Biochemist: The target is a GNAT family N-acetyltransferase: MTFDIRPTPPDHPQVLALIAELDAYLLSVYPPEENYLLDLSGLMHPSVTFLGAWMGDTVVGCGAVRTMPAEPATDGKPYGEIKRMFVTPAQRGARLGPRILAALETVLHAQGIDRALMETGEELAAAARMYRANGYVERGPFGEYPDNGSSLFLEKRWKTD

The starting design is a 63-residue minibinder: MELSEEELREIVKALMDKVEEGKNSAFYMSIVASLAQKYPERRSIFQEEVDRAEEEGDFFIQK

The predicted pose of the binder on its target:
């Protein structure tokens, strides 16, 4: 299988379909009040890089990173927030999740940003396991996320030189 | 209650089996989501079956 992971318009018809499927999973697993979804206008904001994973002319996965300003919870440093990661069931065994994640981290490296953060949940155990296997460790809340005990917050840091 | 806990679990399991086949997965997943909203007190059933399917299917979901 050959995949091309590249910048892709979030409003591409195939991307909209992927996002709808991802939202269905999240609405199945989490109560609506625990979902912190980034809508289309948010995904199109200049601070967001959206990547599609293409198999030929078919988008089969996606992920985004939003550049966030420095805050006390991030040691006074800017960071990338990973969001909207999804790989369709049809791509089982391709290990596309880690490849999309690595591509997003490369975007942050190019911007001189030394850390990636995310909010997720233990109920999606396979995803949490993948992040932990790729160097993400548990941390406290960041941004506007509440400290309500229901979210899992993860962080990976690296050297920018 | 219209469905017993056992009936709901078997229905959700069957729907997630269809999702795992990869053909028309978005359609089947939308039905699972609709059921989850109808049975919010039974959310653990959905969490368990989605987690099982994700692990077996080697596909990936993140918030």
């Amino acid at each position: 299988m050959t995949f091309d992971i590249r910048p892709t318009p979030p409003d591409h018809p195939q991307v909209l379909a992927l996002i709808a499927e991802l939202d269905a999973y999240l609405l199945s697993v989490y109560p609506p009040e625990e979902n912190y979804l980034l809508d289309l206008s948010g995904l199109m904001h200049p601070s967001v890089t959206f990547l599609g994973a293409w198999m030929g002319d078919t988008v089969v996965g996606c992920g985004a990173v939003r550049t966030m300003p420095a805050e006390p919870a991030t040691d006074g440093k800017p960071y990338g927030e990973i969001k909207r990661m999804f790989v369709t069931p049809a791509q089982r065994g391709a290990r596309l999740g880690p490849r999309i994640l690595a591509a997003l981290e490369t975007v942050l490296h190019a911007q001189g940003i030394d850390r990636a953060l995310m909010e997720t949940g233990e109920e999606l155990a396979a995803a949490a396991r993948m992040y932990r296997a790729n160097g993400y460790v548990e941390r406290g809340p960041f941004g506007e996320y509440p400290d309500n005990g229901s979210s899992l917050f993860l962080e990976k840091r690296w050297k920018t030189d | 209650m219209e469905l017993s806990e056992e009936e709901l679990r078997e229905i959700v399991k069957a729907l997630m089996d269809k999702v795992e086949e990869g053909k028309n997965s978005a359609f089947y997943m939308s039905i699972v989501a609709s059921l989850a909203q109808k049975y919010p007190e039974r959310r653990s059933i959905f969490q368990e079956e989605v987690d099982r399917a994700e692990e077996e299917g080697d596909f990936f979901i993140q918030k």

Where do they meet?

Structural biologist: Binder helices 2 and 3 lie against the target helix carrying Tyr25, while the binder's tail pairs with the target strand around Met85. The structures here are modeled, so every effect on binding is a prediction rather than a measurement. Each round alters the template, meaning the best design so far.

Biochemist: What do Ser25Lys and Met29Ile do in binder helix 2?

Structural biologist: The predicted effect is strongly negative. In the template, Ser25 hydrogen-bonds to target Glu21, and Met29 rests on target Ala24 and Tyr25. The variant cannot be placed reliably, and neither substitution can be blamed alone.

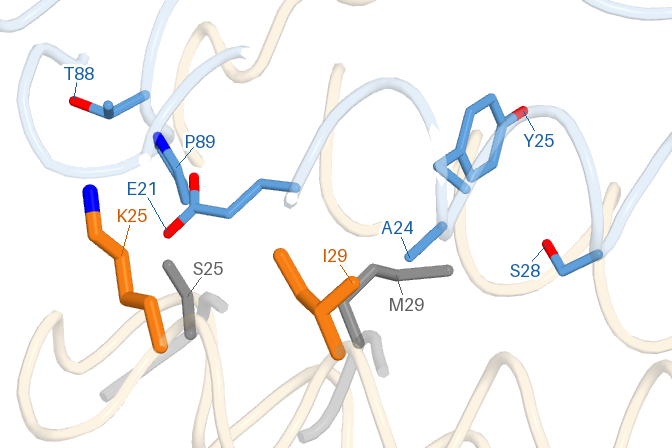
Ser25Lys and Met29Ile near target Glu21, Ala24 and Tyr25, with old side chains gray, new ones orange and target residues blue. These views use one predicted model apiece and draw its polar contacts as dashes; some don't hold up in repeat predictions, and the text doesn't count them.

Biochemist: And Gln37Ile with Lys63Ile?

Structural biologist: Again the prediction is sharply negative, with no dependable pose. Gln37 hydrogen-bonds to the backbone of target Leu27. The terminal Lys63 lies against target Leu26 and Tyr30 and forms a salt bridge with Glu119. Isoleucine can supply neither polar interaction.

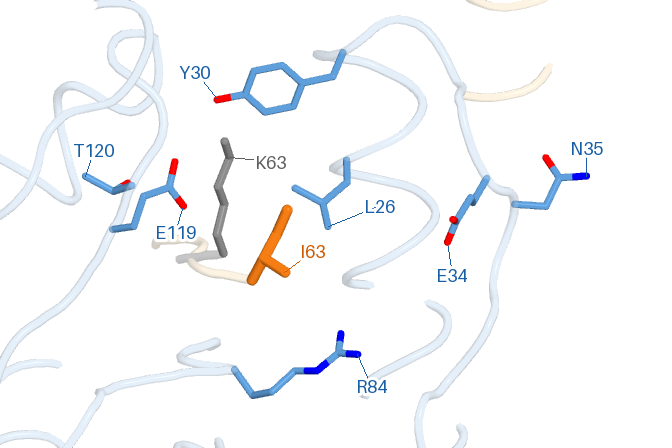
Lys63Ile near target Leu26, Tyr30 and Glu119.

Biochemist: What about Val50Ile in helix 3?

Structural biologist: Its predicted effect is neutral, so the template stays. Both side chains touch target Tyr25 and Val29, suggesting that this hydrophobic patch accepts an extra carbon without rewarding it.

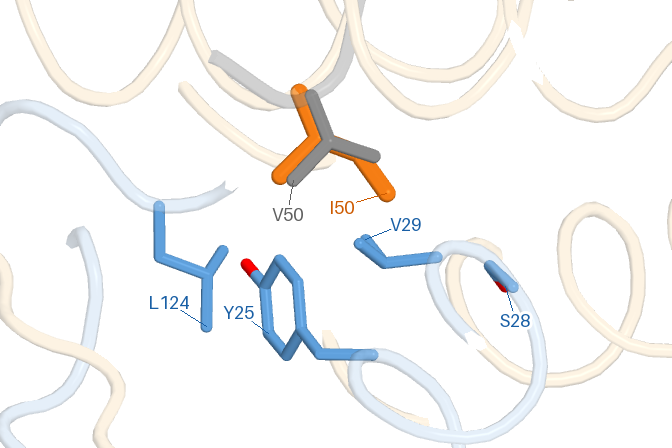
Val50Ile beside target Tyr25 and Val29.

Biochemist: How do Glu20Asp and Phe46Leu fare?

Structural biologist: They have a large negative predicted effect. Glu20, in helix 1, hydrogen-bonds through its backbone to target Arg92, while Phe46, in helix 3, only grazes target Ser28. The variant has no trustworthy placement, which these sparse contacts do not explain.

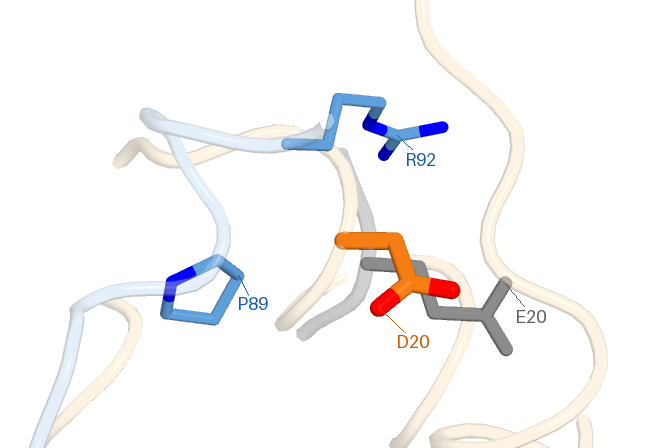
Glu20Asp, overlaid on the template's pose, near target Pro89 and Arg92.

Biochemist: And Gln47Arg in helix 3?

Structural biologist: Essentially neutral in the prediction, so glutamine stays. Arginine still lies against target Val29 and Glu123 but drops the hydrogen bond to Val29's backbone, which therefore seems dispensable.

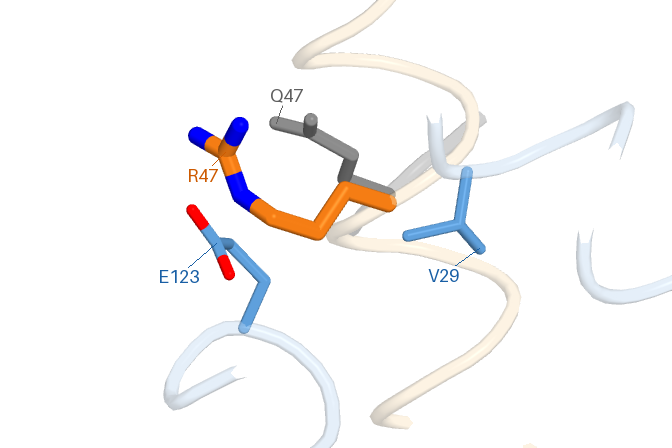
Gln47Arg beside target Val29 and Glu123.

Biochemist: What does Gln37Ile do alone?

Structural biologist: The predicted effect is neutral, and it is not kept. This helix 2 position loses its bond to target Leu27 at no apparent cost. That points to Lys63Ile as the likelier cause of the earlier pair's decline.

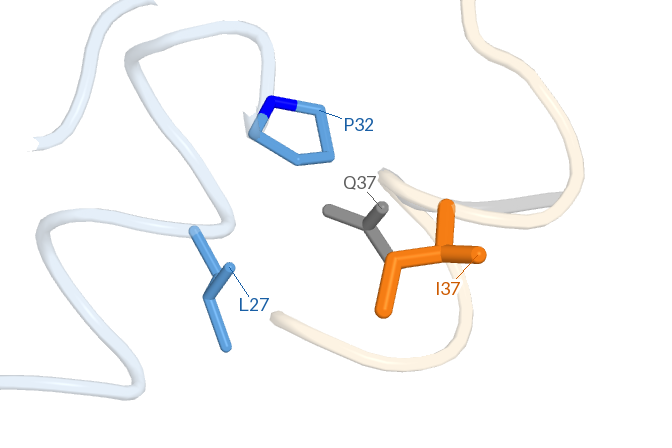
Gln37Ile near target Leu27 and Pro32.

Biochemist: What about Arg43Lys with Phe46Arg, both in helix 3?

Structural biologist: This round is predicted to be strongly negative, with no convincing pose. Arg43 hydrogen-bonds to the target's Leu27 backbone and touches its Val29, Tyr30 and Pro31. Lysine may lack that reach, or a charge replacing Phe46 may disturb the binder's own packing.

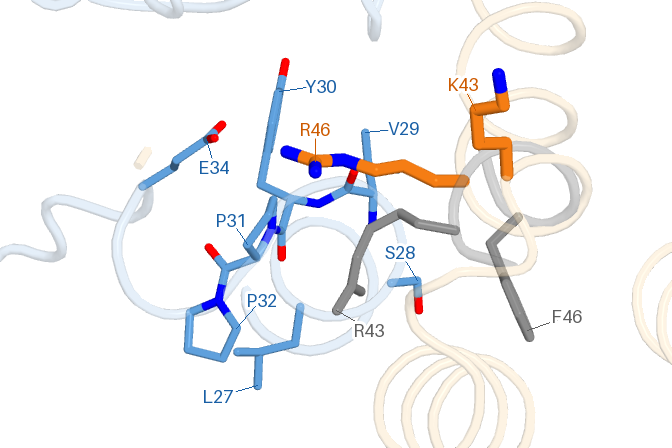
Arg43Lys and Phe46Arg, overlaid on the template's pose, near target Leu27, Ser28 and Pro31.

Biochemist: And Glu20Lys with Ala33Met?

Structural biologist: The predicted effect is heavily negative, and the placement uncertain. Ala33, in helix 2, sits against target Ala24 and Ser28, where methionine may not fit. Lys20 could also repel target Arg92.

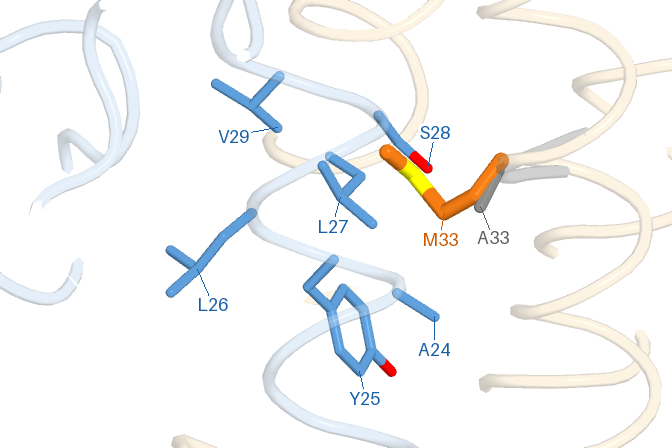
Ala33Met, overlaid on the template's pose, near target Ala24 and Ser28.

Biochemist: What happens with Phe59Met and Phe60Leu in the tail?

Structural biologist: The predicted effect is positive, and both enter the template. Met59 keeps contact with target Tyr25 and Pro89. Leu60 retains the backbone pairing with target Val87 and the pocket formed by Met85, Gly97 and Met130, adding Tyr131. Binder Glu20 also gains a salt bridge to target Arg92. The flexible hydrophobic pair may settle in better, though their contributions cannot be separated.

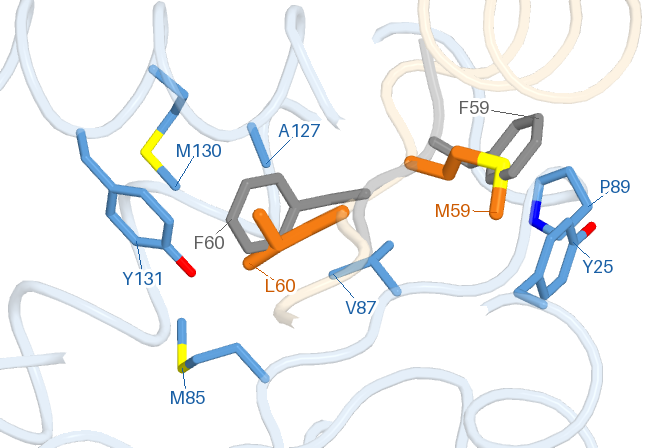
Phe59Met and Phe60Leu among target Tyr25, Met85, Pro89 and Tyr131.

Biochemist: How about Glu55Asp with Ile61Ser?

Structural biologist: Strongly negative, by prediction, with no reliable pose. Glu55, in helix 3, forms a salt bridge with target Arg129, and Ile61, in the strand, touches target Tyr25, Phe86 and Leu124. Shortening the acid and removing hydrophobic bulk could weaken both interactions.

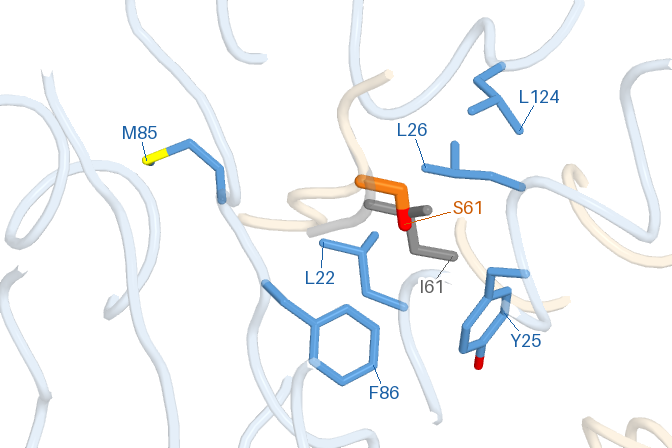
Ile61Ser near target Tyr25, Phe86 and Leu124.

Biochemist: And Ile61Ser by itself?

Structural biologist: Its predicted effect is negative, though less severe. Serine keeps target Phe86 but loses Tyr25 and Leu124, probably leaving a hydrophobic hollow underfilled. The milder decline suggests that Glu55Asp added to the pair's cost.

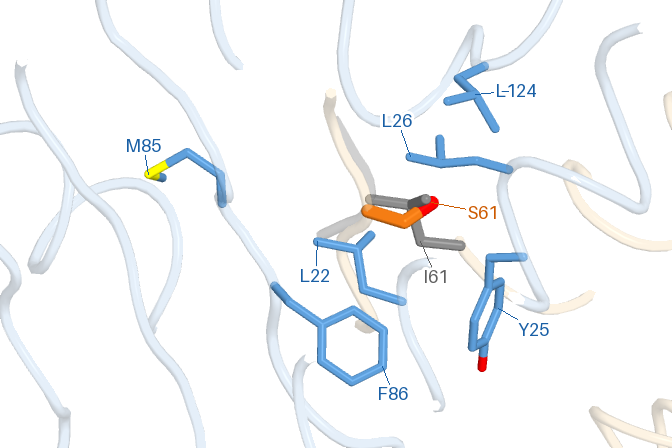
Ile61Ser with target Leu22, Tyr25, Phe86 and Leu124.

Biochemist: What about its neighbor, Gln62Leu?

Structural biologist: That has a positive predicted effect and is carried forward. Glutamine hydrogen-bonds to the target backbone at Ile82, Arg84, Met85 and Glu119. Leucine instead adds packing against target Ile82, Met118 and Tyr131, while its backbone pairs with Arg84 as well as Met85. The pocket seems to prefer a nonpolar occupant, with the main chain supplying the hydrogen bonds.

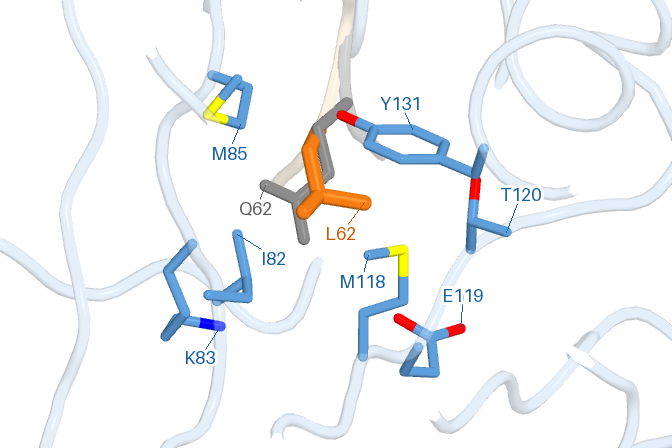
Gln62Leu among target Ile82, Met85, Met118 and Tyr131.

Biochemist: Back in helix 2, what does Ser25Ala do?

Structural biologist: The prediction is negative. Alanine still touches target Pro89 but lacks the hydroxyl that bonds to target Glu21, so that hydrogen bond appears to matter.

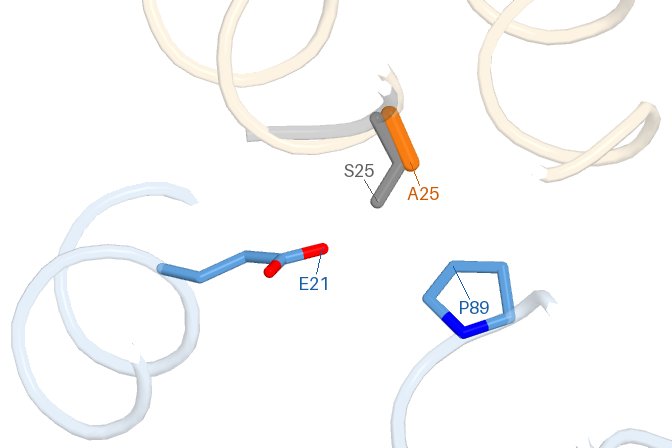
Ser25Ala beside target Glu21 and Pro89.

Biochemist: And Leu60Met with Leu62Trp?

Structural biologist: Together their predicted effect is strongly negative. Met60 keeps most of its contacts, but Trp62 retains only target Tyr131 and loses the backbone pairing with Arg84 and Met85. Binder Lys63 loses contacts too. Tryptophan may be too bulky here and pry the strand away, although it is not tested alone.

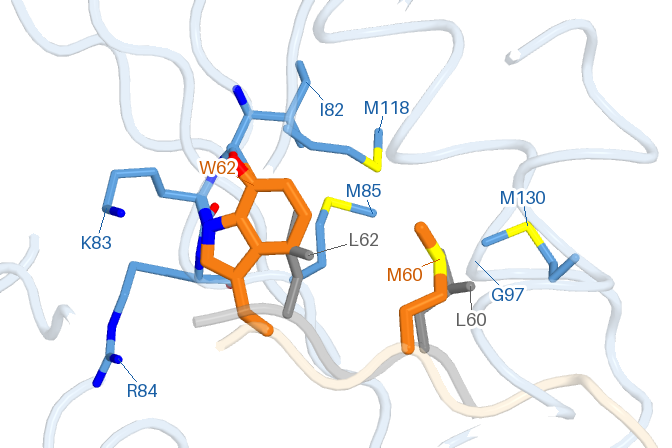
Leu60Met and Leu62Trp near target Ile82, Arg84, Met85 and Met130.

Biochemist: What of Met29Ile with Glu56Met?

Structural biologist: A large negative effect is predicted, with no credible placement. Glu56, in helix 3, merely brushes target Arg92, whereas Met29 covers target Ala24 and Tyr25. Both pairs containing Met29Ile fare poorly, so a beta-branched residue may fit badly there, but neither isolates it.

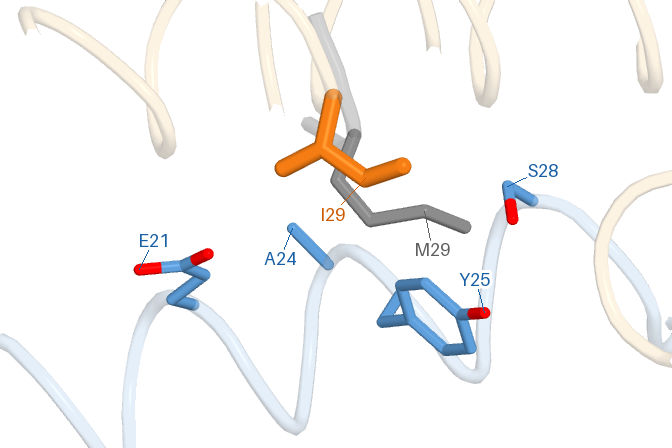
Met29Ile beside target Ala24 and Tyr25.

Biochemist: And Glu54Ala in helix 3?

Structural biologist: The predicted effect is positive, and alanine joins the template. Either residue only skims target Ala126, so local contacts do not explain the gain. Elsewhere, binder Glu20 recovers the salt bridge to target Arg92 that disappears with Gln62Leu.

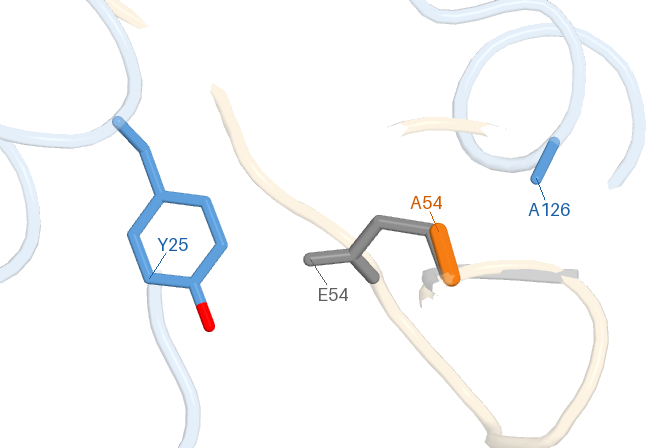
Glu54Ala near target Tyr25 and Ala126.

Biochemist: What do Ile11Val and Leu60Trp do?

Structural biologist: They come out positive in the prediction, and both are kept. Position 11, in helix 1, has no lasting target contact before or after. Trp60 keeps leucine's partners and restores packing and backbone pairing with target Val87, while binder Ile61 gains a backbone hydrogen bond to target Tyr131. The larger ring plausibly fills the pocket better, though Val11 may contribute.

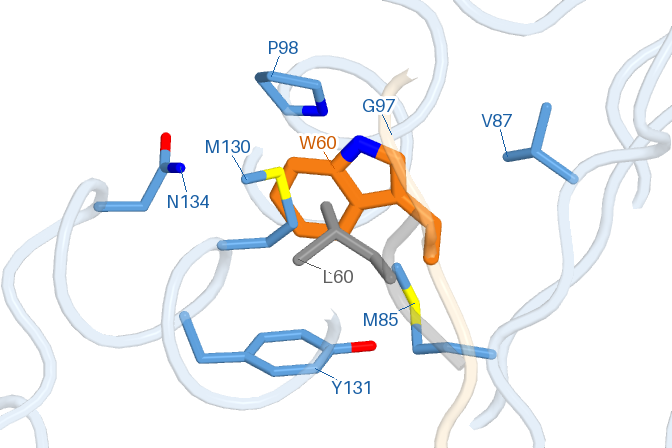
Leu60Trp among target Met85, Val87, Met130 and Tyr131.

Biochemist: Which design is best overall?

Structural biologist: The one carrying Ile11Val, Glu54Ala, Phe59Met, Phe60Trp and Gln62Leu. It is predicted to be far better than the start, with a confidently modeled interface: MELSEEELREVVKALMDKVEEGKNSAFYMSIVASLAQKYPERRSIFQEEVDRAAEEGDMWILK

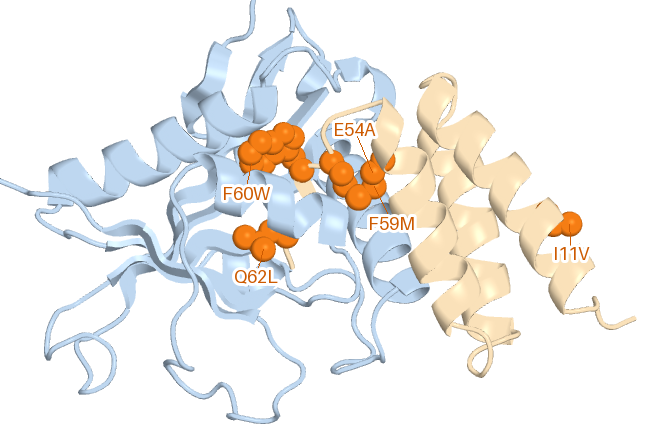
The final complex, with the target pale blue, the binder pale orange and side chains that differ from the start as orange spheres.

Biochemist: So what does this target want from a binder?

Structural biologist: The predictions favor a hydrophobic strand whose backbone pairs with target Arg84, Met85 and Val87. On the binder, that means a large nonpolar residue such as tryptophan at 60, isoleucine at 61 and leucine at 62, followed by Lys63 reaching target Glu119. Against the target helix, they favor a hydroxyl at binder position 25 and, less certainly, keeping Met29, a small Ala33, Arg43 and Phe46. Binder positions 37, 47 and 50 show some tolerance. Avoid a small polar residue at 61, alanine at 25 and, probably, great bulk at 62 or loss of the charge at 63.